# Editing a minibinder against a Streptomyces methyltransferase

The target is a class I SAM-dependent methyltransferase from Streptomyces.

Target sequence: MGAAPVVMERIPADSWDQHPGHVARYRYAAEHVRDGDRVNDIACGTGYGAVLLPGCHYVGYDRPGIPDASFPGDFRPADLDDPAWVPKPADVTVCFETLEHVKDPTRLARVIAATTRRAIVVSVPVVPTRHENPHHLHDFTETDIPPLFPGFQVVDQWAQPAEVSHVWLLERRPGHA

Starting binder: MKLSEEDQKKFNFLIFLLESVKEVLRVRKKKRKKKYFPFFIKKFRKFLKKKIKNFKSNREFVKKILEERLEELEEVVKE

The predicted pose of the binder on its target:
Amino acid sequence: MGAAPVVMERIPADSWDQHPGHVARYRYAAEHVRDGDRVNDIACGTGYGAVLLPGCHYVGYDRPGIPDASFPGDFRPADLDDPAWVPKPADVTVCFETLEHVKDPTRLARVIAATTRRAIVVSVPVVPTRHENPHHLHDFTETDIPPLFPGFQVVDQWAQPAEVSHVWLLERRPGHA
Amino acid sequence: MKLSEEDQKKFNFLIFLLESVKEVLRVRKKKRKKKYFPFFIKKFRKFLKKKIKNFKSNREFVKKILEERLEELEEVVKE
């Protein structure tokens, strides 16, 4: 069952002083979403990303009770540590600050790659944080994440020094499905 | 006009969201498919209406300001 304990690291809907880094990721993702896209937000937290991705069909996945249903998105329950869990297919998947919290990040990334038609926007902390944050199960470097997504290639990336995080835009390689 | 500390945080977040959405709409490719945005605006208005009910006091003041900002957002959508 071991669901990732992400509550302490999520920005509550009304705790805006820590939002700029998280909002920047969604604003970046919005530049790569097309009107009418289906978009999956994996470990969506309260779901405020639904507001930042207008013009698309947004589906947010998190544990029951975590999303705020008043946000204008389609929210579905997910246990990201359940090997049987699979999201609905989407044109774009965002997966921010999540892989470091799950038991099997390789499996989760593989599931995302298999269910995403065009693009993945993903972020993780890229310094060792396990000793300072009991909710992080994995330490990642800047080279660890792209290989986890079969069939996708890095087309853009950038660092968030204040958040000590790295963001990648991955696109499906031509001729791969 | 002073809100409680808790209500001030709620207000600041809603303003921040409204401004962030406005910026996303302005920078995201200006040739938008306008048919998708009326439903988004309708849902966003409903969301704001629900959030206003969470304020302990000064709901009419909060409502006035948020509605003005939503009207600005609707004008950006029409561009």

Every structure and binding outcome here is a computed prediction, not an experimental measurement.

## 1. K9R

Binder K9, in helix 1, only grazes target D14. Arginine is predicted to be neutral, so the starting design remains the reference. The pose shifts and R9 finds no lasting partner, suggesting that this position contributes little at this stage.

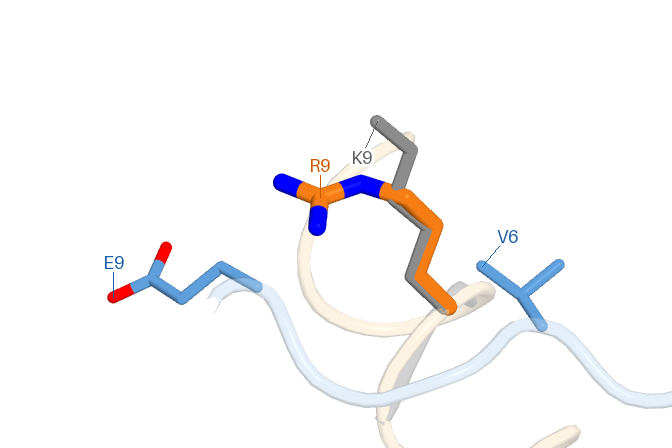
K9R near target V6 and E9, with the old binder overlaid on the new pose (old side chain gray, new orange, target residues blue). Each close-up shows one of several predicted models, with close polar atoms joined by dashes; only those that persist from model to model count as bonds in the text.

## 2. Q8E/L17F/K43M

Binder Q8 has no stable target contact, L17 brushes target V51 and F71, and K43, in helix 2, rests on target P72. Predicted affinity rises, and this mutant becomes the reference.

In a shifted pose, F17 meets target W16, V23, V51 and L52, M43 spans target S70, F71 and P72, and E8 stays unengaged. Added hydrophobic contact may explain the gain, but this mutant cannot separate the edits.

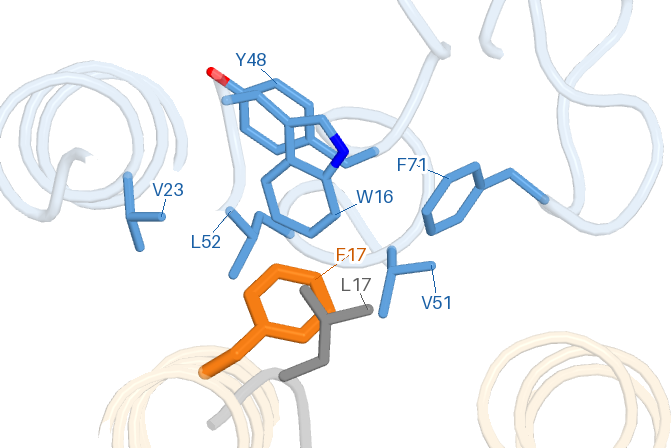
L17F among target W16, V23, V51 and L52.

## 3. F17L

This edit restores leucine in place of the binder ring touching target W16, V23, V51 and L52. It is predicted to boost binding, giving a new reference that carries only Q8E/K43M.

L17 settles against target V51 and L52. As the pose moves, binder K9 and K10 reach target W16, and K9 forms a salt bridge with target D17. The previous gain therefore seems to belong to Q8E/K43M, with the smaller leucine perhaps letting helix 1 seat better.

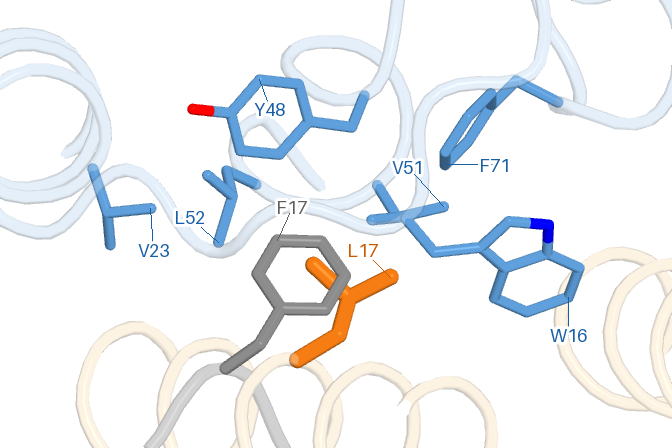
F17L beside target W16, V23, V51 and L52.

## 4. F16G/K33R

Binder F16 lies against target Q18 and V23, while loop residue K33 touches target D35 and hydrogen-bonds to it through the binder backbone. Predicted affinity falls sharply. No reliable complex emerges. Glycine removes a hydrophobic side chain and tends to weaken helices, although K33R may share the blame.

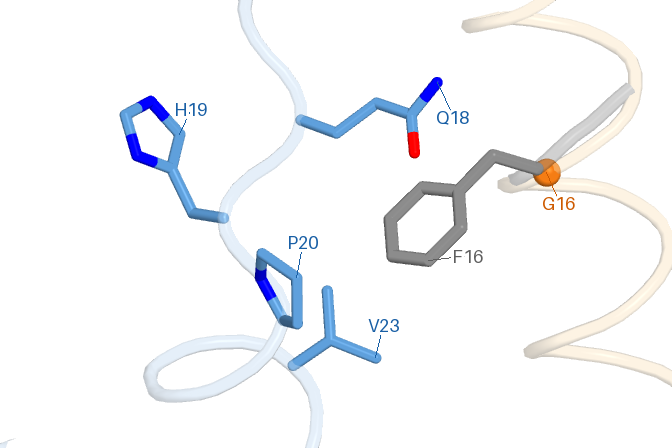
F16G overlaid on the earlier pose, near target Q18 and V23.

## 5. F47W

In binder helix 2, F47 covers target S70, F71 and P72. Tryptophan is predicted to be deleterious. It keeps the first two contacts but loses P72, and binder E23 parts from target R27. The larger ring probably fits this target loop less well.

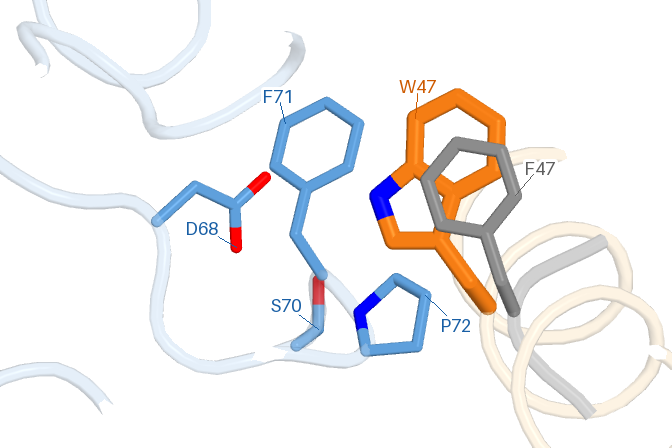
F47W beside target S70, F71 and P72.

## 6. F16Y/V21Y

Both edits fall in binder helix 1, where F16 touches target Q18 and V23, and V21 touches target V51. The pair is predicted to diminish binding greatly. The binder cannot be placed with confidence. Tyrosine might crowd the space valine fills, or bring a hydroxyl onto nonpolar surface at either site.

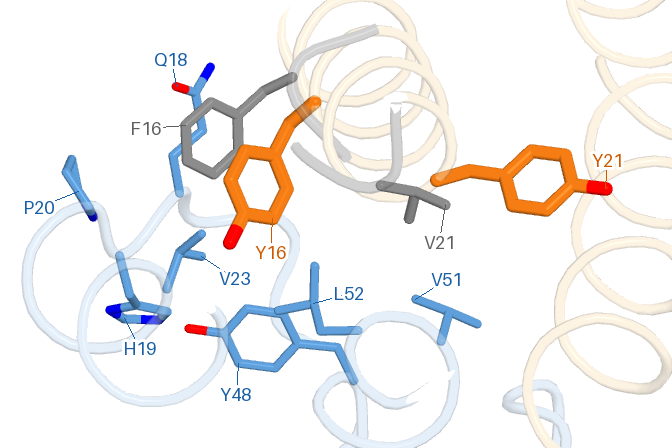
F16Y/V21Y overlaid on the earlier pose, with target Q18, V23 and V51.

## 7. K51R

Binder K51, in helix 2, leans on target W16 and S70, hydrogen-bonds to S70 and forms a salt bridge with target D68. Arginine is predicted to be strongly deleterious.

R51 keeps both polar bonds but packs against target F71 instead, while binder K9 and K10 lose target W16. Charge alone is apparently insufficient, and the broader guanidinium group may disturb the lysines gathered around that tryptophan.

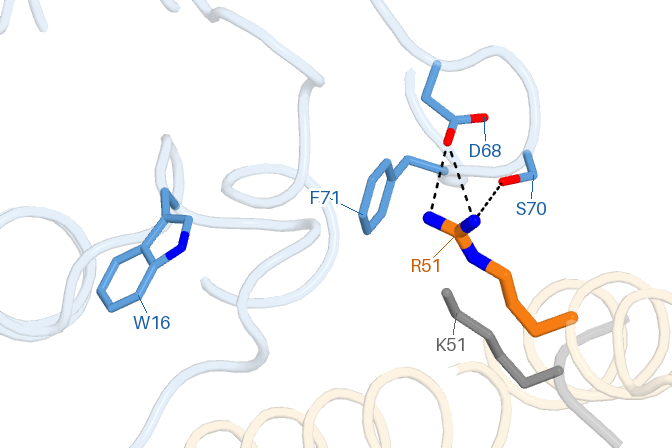
K51R with target W16, D68, S70 and F71.

## 8. F13H

Binder F13 reaches from helix 1 to target W16, D17, Q18 and F71. With histidine, predicted affinity falls steeply. There is no dependable pose to inspect, but a smaller, more polar ring plausibly fails as a hydrophobic anchor.

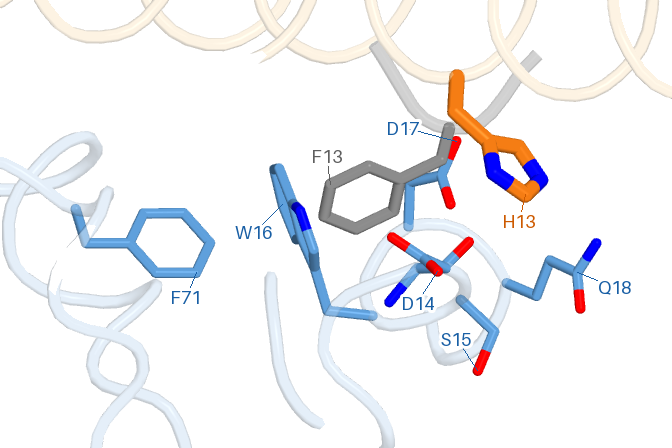
F13H near target W16, D17, Q18 and F71.

## 9. K50S

Binder K50, in helix 2, rests against target S70. Serine leaves predicted affinity essentially unchanged, and the reference stands. S50 only skims its partner, so the lysine's contact looks dispensable.

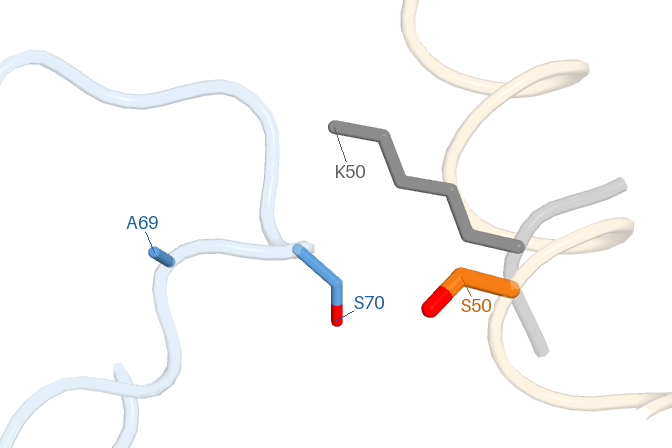
K50S next to target A69 and S70.

## 10. L14F

Binder L14, in helix 1, contacts target W16. Phenylalanine is predicted to diminish binding substantially. F14 holds no stable contact, and neighboring F13 loses target D17 and Q18. The extra bulk may push this stretch of helix out of position.

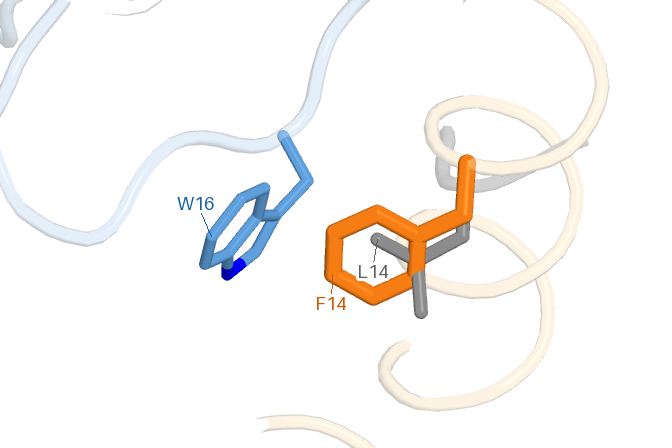
L14F and target W16.

## 11. F16M/K51Y

Binder F16 touches target Q18 and V23, while K51 engages target W16, D68 and S70. Together, the edits are predicted to be highly deleterious. M16 retains only target V23, and Y51 only target W16. Losing the salt bridge and hydrogen bond is a likely cost, though methionine's share is unknown.

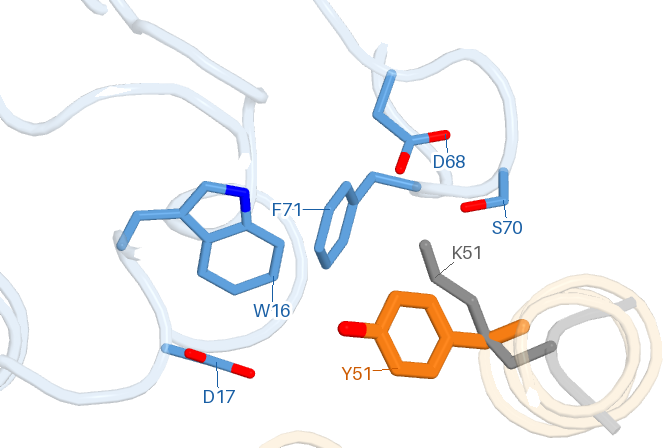
K51Y with target W16, D68 and S70.

## 12. L17K/L25A/K50A

Binder L17 sits on target V51 and L52, L25 on target P54, and K50 on target S70. Predicted affinity falls a long way, and no convincing pose is found. Since position 50 tolerates serine, suspicion rests on the helix 1 edits, which put a charge against a hydrophobic patch and trim the side chain covering the proline.

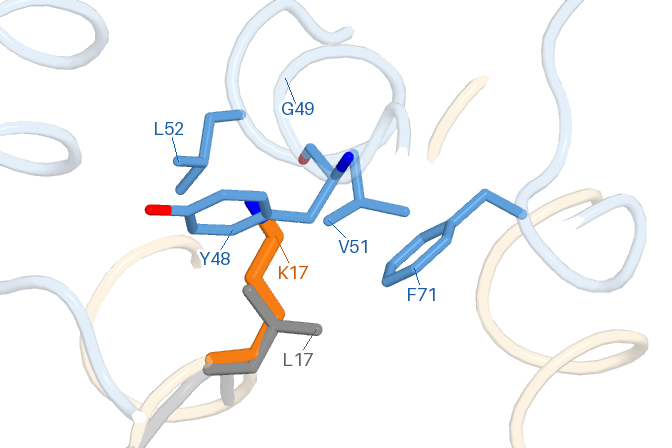
L17K overlaid on the earlier pose, near target V51, L52 and F71.

## 13. K50N

Asparagine replaces the binder lysine lying against target S70. The edit is predicted to be neutral and is not kept. N50 preserves that contact, again suggesting that this position needs neither length nor charge.

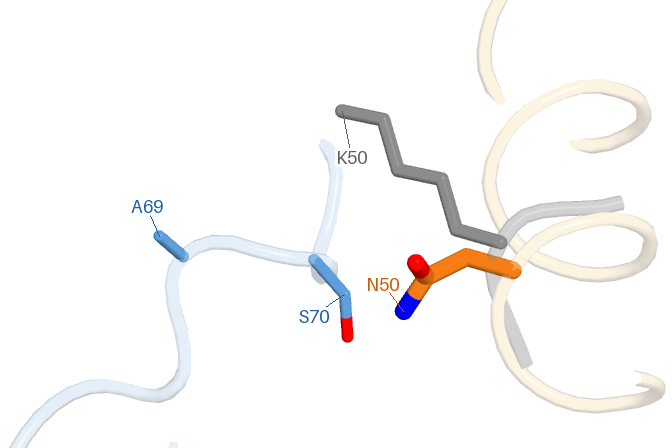
K50N beside target A69 and S70.

## 14. F16Y/V21M/F37N

Binder F16 contacts target Q18 and V23, V21 meets target V51, and F37, in helix 2, lies on target D35 and P54. The combination is predicted to diminish binding severely. Its placement is too uncertain for contacts to explain why. F16Y also appears in mutant 6, but is never tested alone.

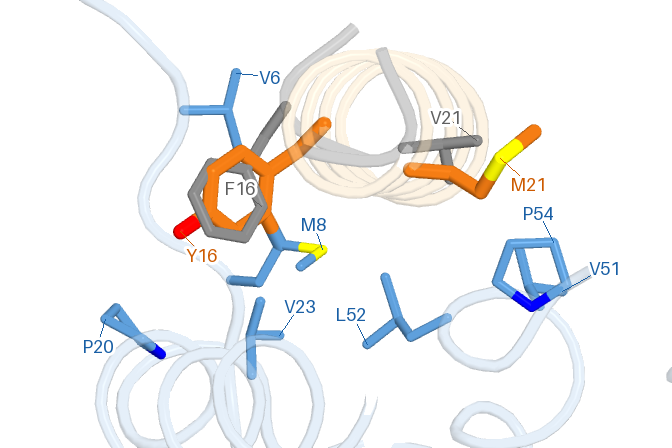
F16Y/V21M with target P20, V23, V51 and P54.

## 15. K10Y

Binder K10, in helix 1, lies against target W16. Tyrosine is predicted to be very deleterious, leaving no trustworthy pose. Lysine can offer a tryptophan both a flexible hydrocarbon chain and a positive charge, which a rigid, neutral ring may not replace.

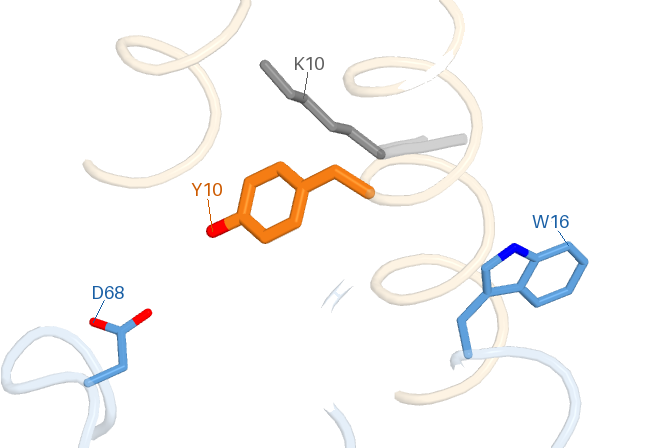
K10Y near target W16 and D68.

## 16. K10A/L25Q

Binder K10 touches target W16, and L25 covers target P54. Predicted affinity falls markedly. No well-defined complex results, possibly because packing weakens toward both ends of helix 1, though either edit could dominate.

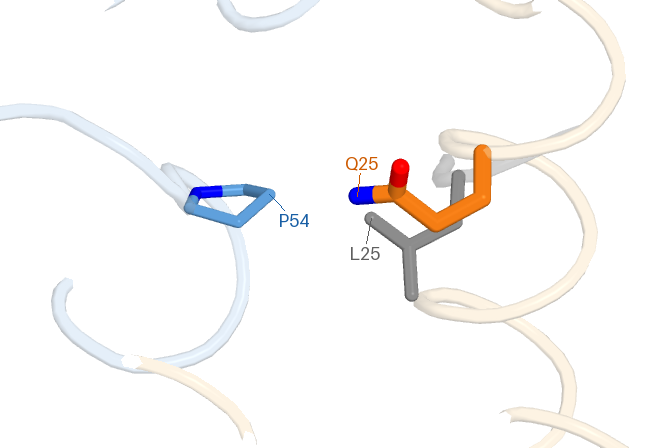
L25Q beside target P54.

## 17. F16L/K33Q

Binder F16 rests on target Q18 and V23, while K33 contacts target D35 and makes a backbone hydrogen bond to it. The pair is predicted to boost binding greatly, and this mutant becomes the reference.

L16 now meets target W16 and V23, and Q33 stays against target D35 without the hydrogen bond. The pose shifts: binder F13 gains target Y48, S20 reaches target R27, and K31 hydrogen-bonds to the backbone of target E31. Binder K9 and K10 release target W16, so those contacts seem specific to the previous pose. Leucine may allow the helix to reseat while keeping a hydrophobic contact, but its effect cannot be separated from that of K33Q.

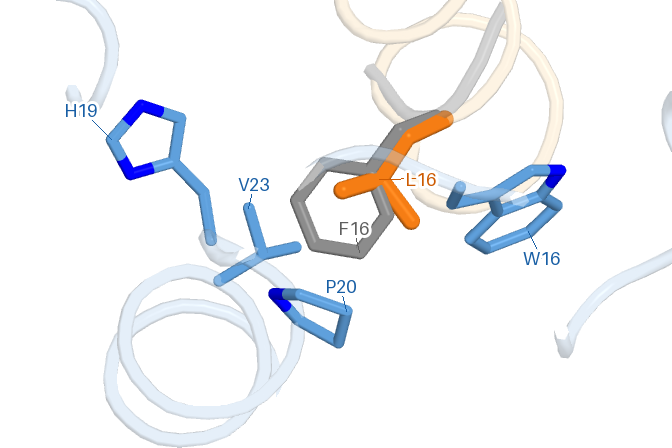
F16L near target W16 and V23, with the old binder overlaid on the new pose.

## What the predictions favor

The best design is mutant 17, carrying Q8E/F16L/K33Q/K43M, with predicted binding far better than the starting binder's.

Final binder: MKLSEEDEKKFNFLILLLESVKEVLRVRKKKRQKKYFPFFIKMFRKFLKKKIKNFKSNREFVKKILEERLEELEEVVKE

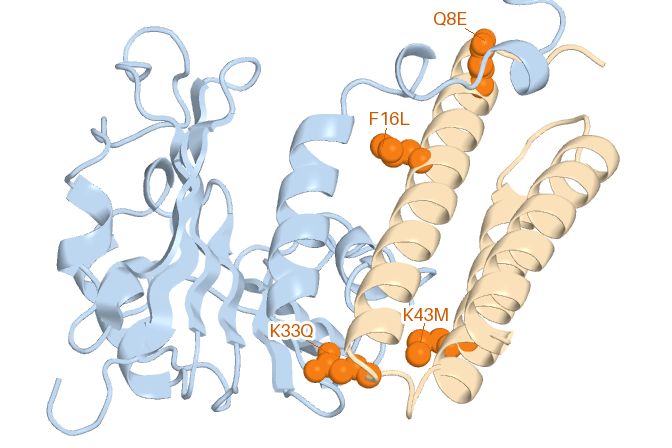
The final complex, with the target pale blue, the binder pale orange and side chains that differ from the start as orange spheres.

The predictions favor a closely fitted hydrophobic face over target V51, L52, P54 and F71. Binder helix 1 supplies aliphatic L17, V21, V24 and L25, and helix 2 adds aromatic F40, F44 and F47, with M43 on target P72. Nearby, binder F13 lays a nonpolar ring against target H19 and Y48, and L16 covers target W16 and V23. Several of these positions are never edited alone, so their preferences are partly inferred from the modelled complex.

Polar contacts complete the interface. Binder R28 forms a salt bridge with target D35, which also hydrogen-bonds to the binder's loop backbone. Binder K51 pairs with target D68 and S70, and lysine is strongly favored over arginine there. Neighboring position 50 accepts small polar residues.

The predictions argue against extra bulk at binder positions 14, 17 and 47, histidine at 13 and tyrosine at 10. Combined edits also caution, less directly, against glycine or tyrosine at 16, charge at 17, larger residues at 21 and giving up leucine at 25.